A helical minibinder for a ChrR family anti-sigma-E factor

The target, a ChrR family anti-sigma-E factor from Geminicoccus: MSGAMDEMRHDLLLAHAAGRLPEPLALAVATHVALNRGARSQLLAYEALGGAFLEELDDVPPAPGSLEAVLARLDAPAPPAPVLHGLDQGVPAVLARHLPAPLDELPWVWRGPLSEYPLLTDIPGYDTRFFRLKAGWPVPKHTHEGTELTVVIRGAYRDNTGSYRRGDLALADASVDHRPWAERGEDCYCLAVTDAGRRLTDPILRLLNGVIRV

The starting binder, 63 residues forming two helices: MKMLIIQLKLAIYMLGNLVDKLIEYIEQGKDPKTIAAQAKRAKTMYKIVVKLINKIEEEIKKQ

Structure prediction before any mutation:
Amino acid sequence: MSGAMDEMRHDLLLAHAAGRLPEPLALAVATHVALNRGARSQLLAYEALGGAFLEELDDVPPAPGSLEAVLARLDAPAPPAPVLHGLDQGVPAVLARHLPAPLDELPWVWRGPLSEYPLLTDIPGYDTRFFRLKAGWPVPKHTHEGTELTVVIRGAYRDNTGSYRRGDLALADASVDHRPWAERGEDCYCLAVTDAGRRLTDPILRLLNGVIRV
Amino acid sequence: MKMLIIQLKLAIYMLGNLVDKLIEYIEQGKDPKTIAAQAKRAKTMYKIVVKLINKIEEEIKKQ
């Protein structure tokens, strides 16, 4: 489990560096990177490697009209700065762009000790939610189809797979029976992305991992 | 060896990106010079992938 989890985390960071993650997974990984120094360092290493490859490609001439497009952008007015909520509450900017209000004013859908706010609802194949787990309370056991990727924003929770706090990334597939339990002290806020029966990683890379074992 | 495998995975992702962009250019009806330039970029990345595979094979022989 831990070896497979480490490999999955590295594959997600690598896909993120390559710009190949679907938006819900890209948001979760970007949030993780914003809150976790180890993840950030690893992402920077992958991005540097990608930059070296791009340098080998940069001798290709640009398309005709590229200068006109650049000049048109220079004449355009600067877009207004976005109003970001939750920064002082520990929400990283990449996630805050998706929140219409501070954490205490979000239109939470209340489900007892669990509150939720759906994100990216127009993207098929994924279920993305921002959760608030009431401090000290468990969430009832429930089943998921597919895989769930969870990033802790504030507070902490534990389940049968481990203990997770701000900046930690948790992965659960359909075989993991989990019942999150928020630790005492403060509510646990986390971002979760569940695929609707789809896999989180590229099938070609999964095949390569199985074939290239040296 | 782990670094070579990481490099290969990233190069394959980037090749996929270049091919996806090439298909996009074809669907958009871009001029033939633009399409040919993008195809050349994809071919260059493919050569990088092959070089990495060859390096991995040499490392396996050393073991």

The site centers on a hydrophobic stretch of the target that includes L14, Y46, L49, F53, L54 and L57, with charged D11 and R20 alongside. The binder's first helix lays I6, L10, Y13 and M14 on this surface, while its second covers target F53 through V60. All structures and binding outcomes here are computed predictions, not measurements.

Round 1 makes D31->E in the binder's loop and M45->R in its second helix, and is predicted to bind far worse than the start, our first baseline. D31 has no stable partner, but M45 rests on target F53 and L57. The variant finds no reliable placement, plausibly because it pushes a charge against that hydrophobic pair.

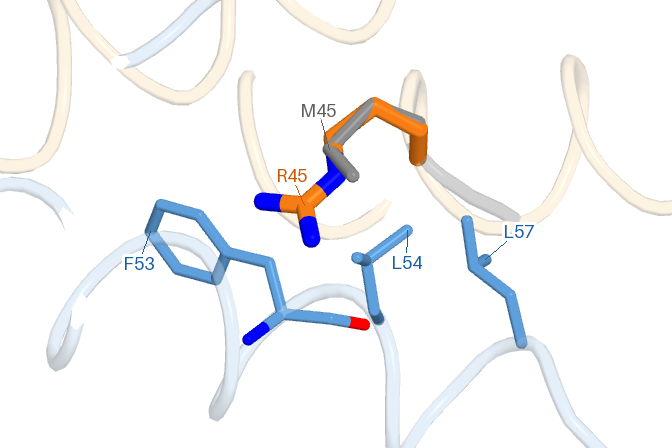
M45->R near target F53, L54 and L57, with the old side chain gray, the new one orange and target residues blue. Each close-up shows one of several predicted models, with close polar atoms joined by dashes; the description keeps to bonds found in a majority of the models.

Round 2, I5->L with I12->V in the first helix, leaves the prediction about level and is not kept. Leucine still meets target I212, while the shorter valine lets go of target L208, and binder K9 loses target L205 and N209. These contacts appear to count for little.

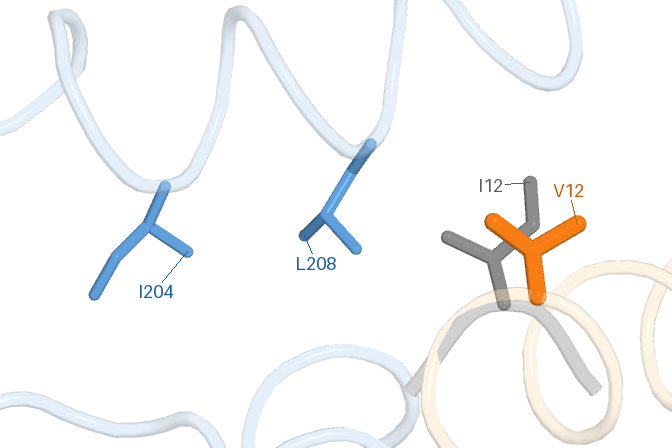
I12->V beside target I204 and L208.

Round 3 puts T34->I and I48->M in the second helix, and the calculation favors it. T34 had no lasting contact, whereas isoleucine reaches target V60 and A63. Methionine keeps position 48 against target F53 and E56, and binder R41 adds packing on target D58. The new hydrophobic contact with the target's loop is a likely explanation, though neither change is tested alone. Both enter the baseline.

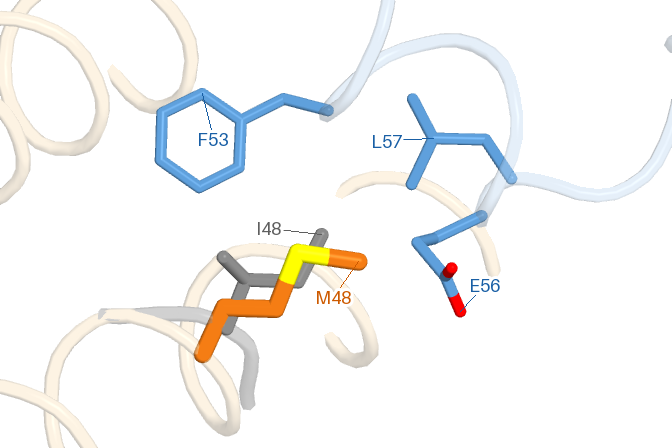
I48->M with target F53, E56 and L57.

Round 4 combines N17->P and R41->V and is strongly disfavored by the calculation. In the baseline, N17 hydrogen-bonds to target R20 and the A18 backbone, while R41 lies along target L57, D58 and V60 and bonds to the D58 backbone. Proline probably distorts the first helix, and valine lacks arginine's reach and polar tip. Either could explain why no convincing complex forms.

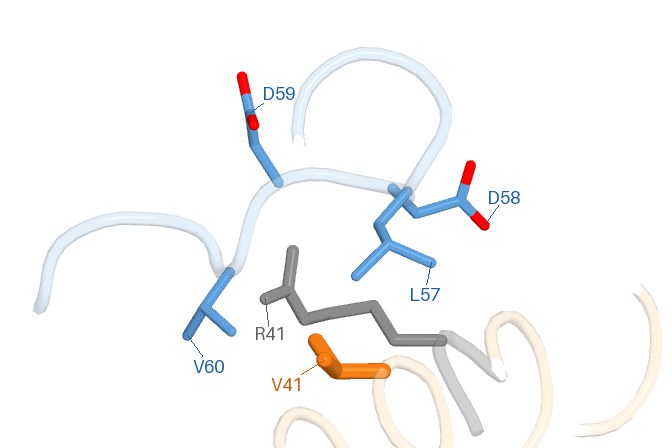
R41->V alongside target L57 through V60.

In round 5, G16->E alone is predicted to bind better. Glycine in the first helix only grazed target R20; glutamate lies against it and forms a salt bridge. That pairing, perhaps helped by glutamate's greater helix propensity, seems to outweigh the like charge of nearby target D202. E16 is carried forward.

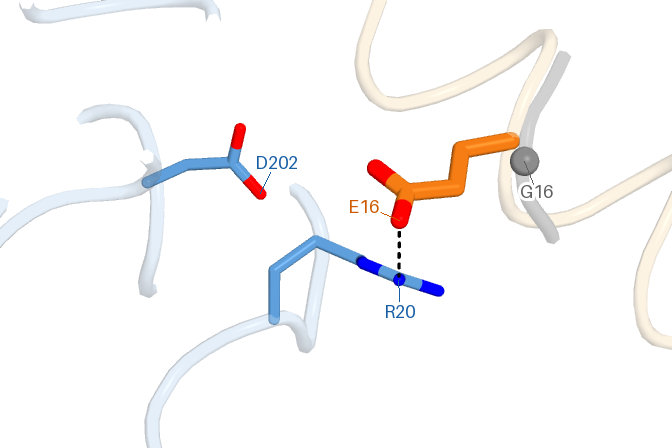
G16->E near target R20 and D202.

Round 6 tries L10->Q with R41->E, and predicted binding is much worse. L10 sits among target L14, L49 and F53, where a polar amide should be costly to bury. Glutamate at 41 would give up arginine's backbone hydrogen bond and face acidic target D58. The variant cannot be placed with confidence, and either change may be responsible.

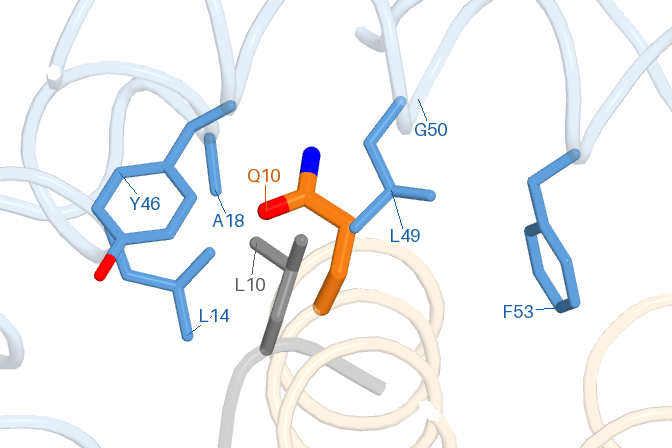
L10->Q among target L14, Y46, L49 and F53.

Round 7 introduces N17->F and L18->F, which the calculation heavily disfavors. The baseline uses N17 for hydrogen bonds to target A18 and R20, and L18 to cover target L57. No clear binding mode emerges, so I can only infer that one or both rings are too bulky here.

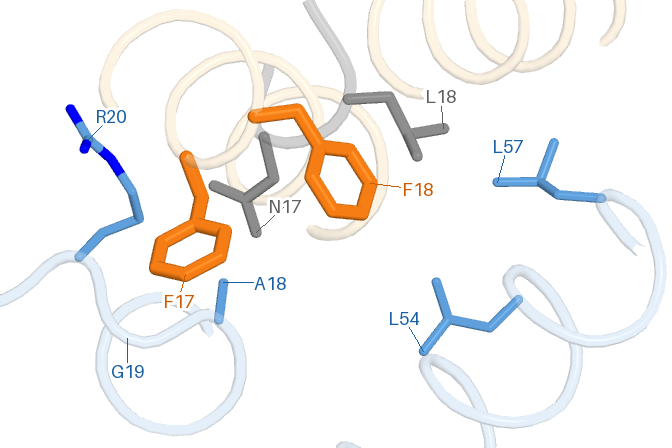
N17->F and L18->F with target A18, R20, L54 and L57.

Round 8, M1->Y with I12->F, is predicted to bind worse. The tyrosine gives the previously unengaged N-terminal position a hydrogen bond to the target V214 backbone. I12 only brushed target I204 and L208, and phenylalanine brushes just I204. These contacts do not explain the decline.

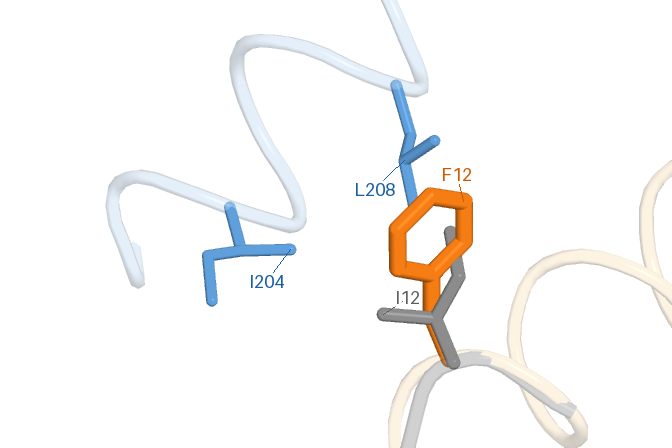
I12->F next to target I204 and L208.

Round 9 makes L8->Q and D20->N in the first helix and is predicted to bind far worse, with no dependable placement. Neutral asparagine cannot keep D20's salt bridge to target R20. L8 hardly reaches target I212, but it may support the binder's own fold, so the salt bridge need not be the whole story.

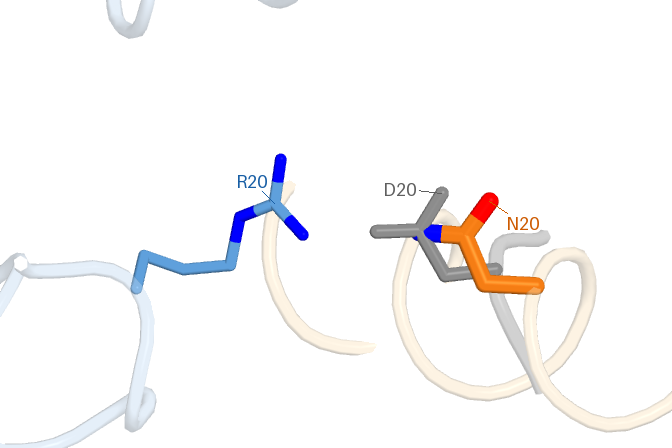
D20->N beside target R20.

Round 10 pairs Q7->K with N17->V and is disfavored by the calculation. Lysine still lies on target L49. Valine touches target R20 but makes neither of asparagine's hydrogen bonds, and its neighbors loosen: binder Y13 loses target A18, L18 loses target L57, and D20 loses its bridge to target R20. A beta-branched side chain may fit poorly at 17.

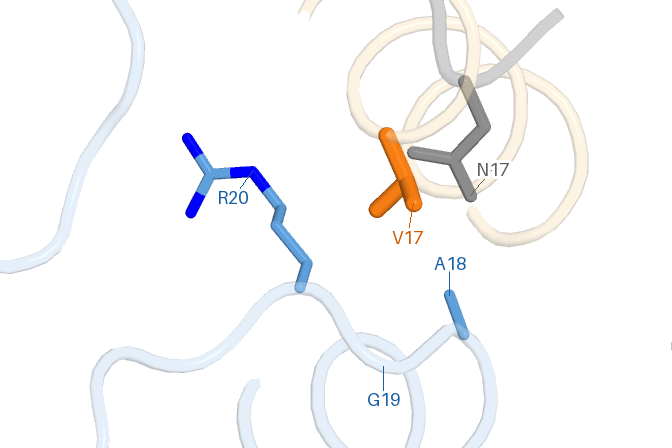
N17->V with target A18, G19 and R20.

Round 11 makes A11->Q and Y25->A in the first helix and is predicted to bind better, so both are kept. Position 11 rests on target F53 before and after, position 25 has no steady partner either way, and binder M45 comes off F53. Glutamine may cover the ring more fully, but the contacts give no clear reason for the gain.

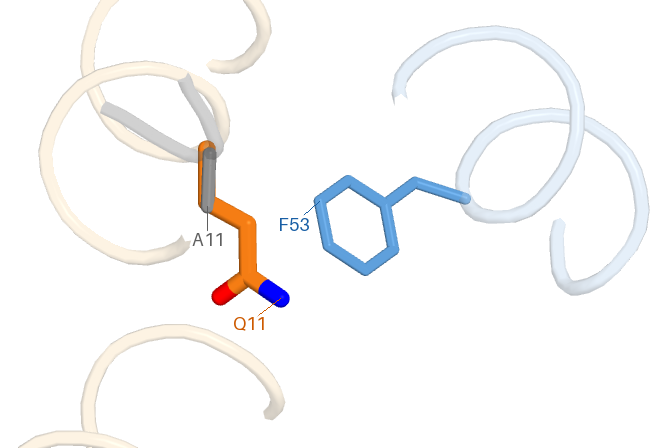
A11->Q against target F53.

Round 12, K40->N with K43->N in the second helix, is favored by the calculation and becomes the baseline. Position 40 trades a salt bridge with target D58 for a hydrogen bond, while 43 stays off the target. A short amide may suit this spot better than a flexible lysine, although the two changes cannot be separated.

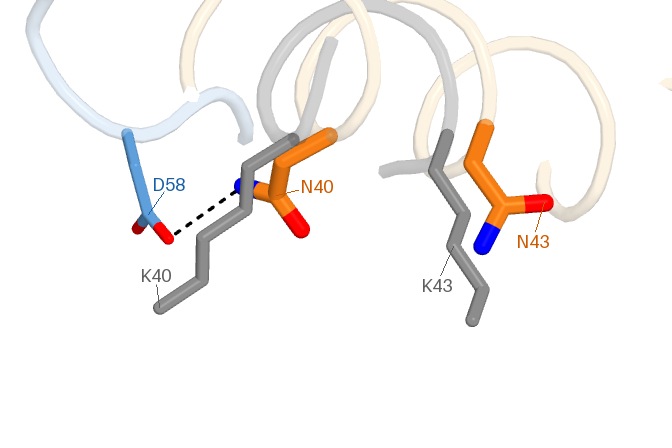
K40->N and K43->N with target D58.

In round 13, K47->Q makes no appreciable difference to predicted binding. Neither side chain at this second-helix position engages the target. A salt bridge appears between binder K9 and target E7 without evident benefit, and the baseline stands.

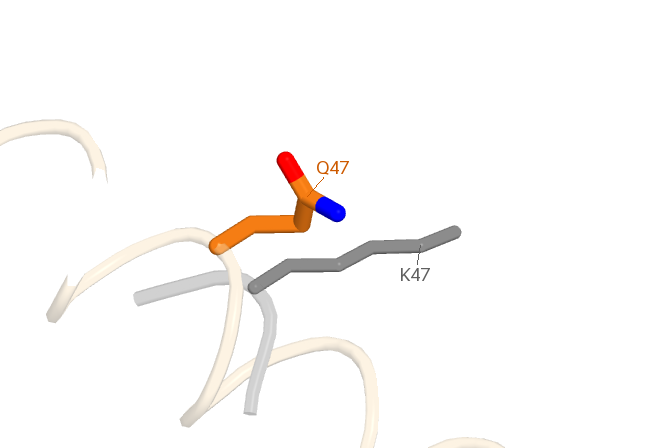
K47->Q, with no target residue near enough to draw.

Round 14 brings E16->Q and D31->K and is predicted to bind worse. Glutamine still lies against target R20 but loses the salt bridge, which, alongside round 5, suggests that the charge matters. However, K31 also gives up a glancing contact with target P64, and binder I34, A37 and N40 lose target A63, V60 and D58, respectively. Both changes may contribute.

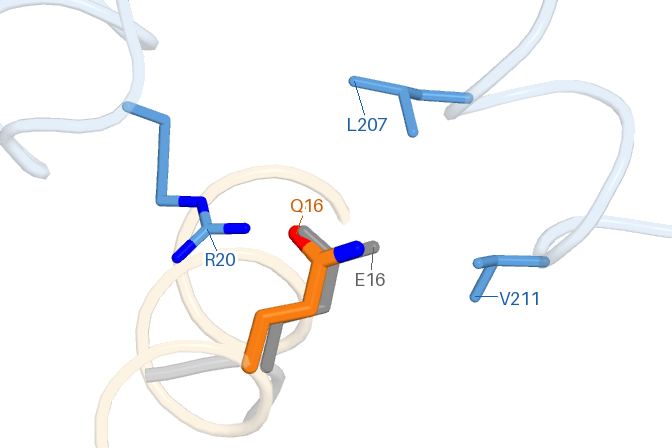
E16->Q near target R20, L207 and V211.

Round 15 tests Q7->M with M45->A, and the calculation strongly disfavors it. Q7 lay across target L49 and F53, and methionine holds neither. Alanine still touches target L57, but binder L10 loses target F53, and I34 and A37 leave the target's loop. New contacts, binder I12 on target L207 and an R41 salt bridge to target D58, do not compensate. I suspect that altered central packing shifts both helices.

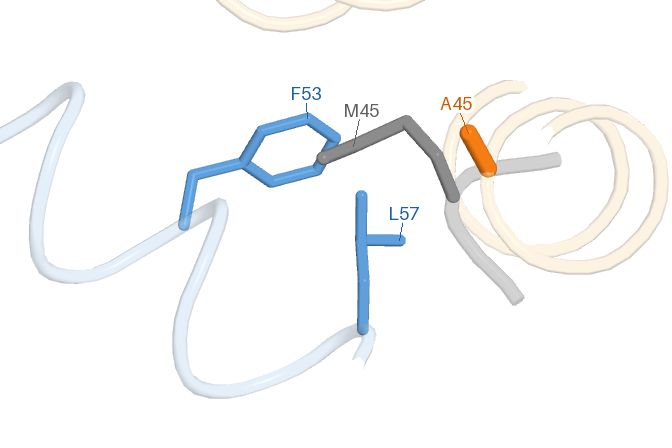
M45->A beside target F53 and L57.

Round 16, N17->G with E24->S, is predicted to bind about as well as the baseline and is not adopted. Position 24 has no stable contact in either form. Glycine drops the hydrogen bonds to target A18 and R20, binder E16 loses its packing on R20, and binder K9 gains a bridge to target E7. N17's hydrogen bonds thus look dispensable, and the earlier losses may reflect side-chain shape or the accompanying changes.

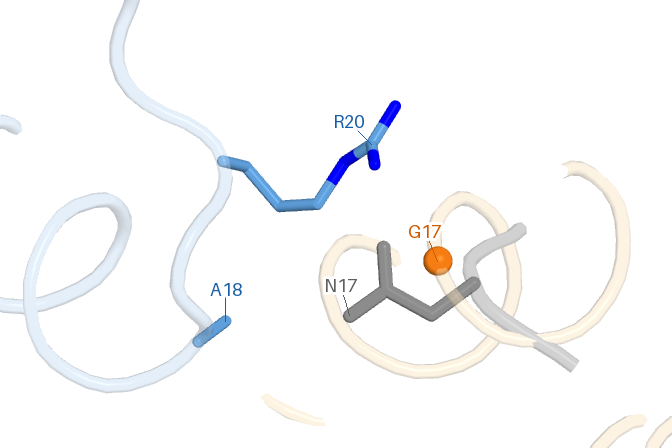
N17->G near target A18 and R20.

The best design comes from round 12 and is predicted to bind far better than the start, with a confidently modelled interface. It carries A11->Q, G16->E, Y25->A, T34->I, K40->N, K43->N and I48->M.

Its sequence: MKMLIIQLKLQIYMLENLVDKLIEAIEQGKDPKIIAAQANRANTMYKMVVKLINKIEEEIKKQ

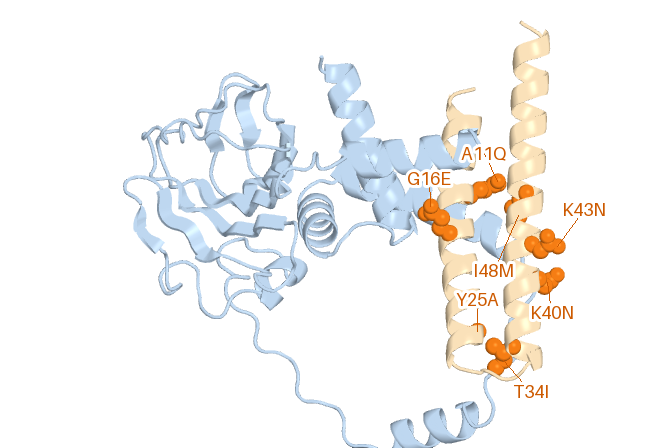
The final complex, with the target pale blue, the binder pale orange and side chains that differ from the start as orange spheres.

For this target, the predictions favor a hydrophobic center with polar partners at its edges. Binder I6, L10, Y13, M14, L18, M45 and M48 cover the surface around target L14, Y46, F53 and L57, while Q7 and Q11 lie against F53. Binder K9 pairs with target D11, and acidic side chains at 16 and 20 pair with target R20; glutamate at 16 is the only gain traced to a single change. Along the target's loop from L57 to A63, the favored binder has hydrophobic I34 and A37, a short amide at 40, and an arginine at 41 that reaches the D58 backbone.

The warnings are less certain, since all come from paired changes. The calculation disfavors designs with a polar residue at binder position 10, a charged or very small one at 45, valine or glutamate at 41, lysine or methionine at 7, or a neutral amide replacing either acid facing target R20. At binder position 17 it accepts asparagine or glycine, while designs with proline, valine or phenylalanine there are predicted to bind worse.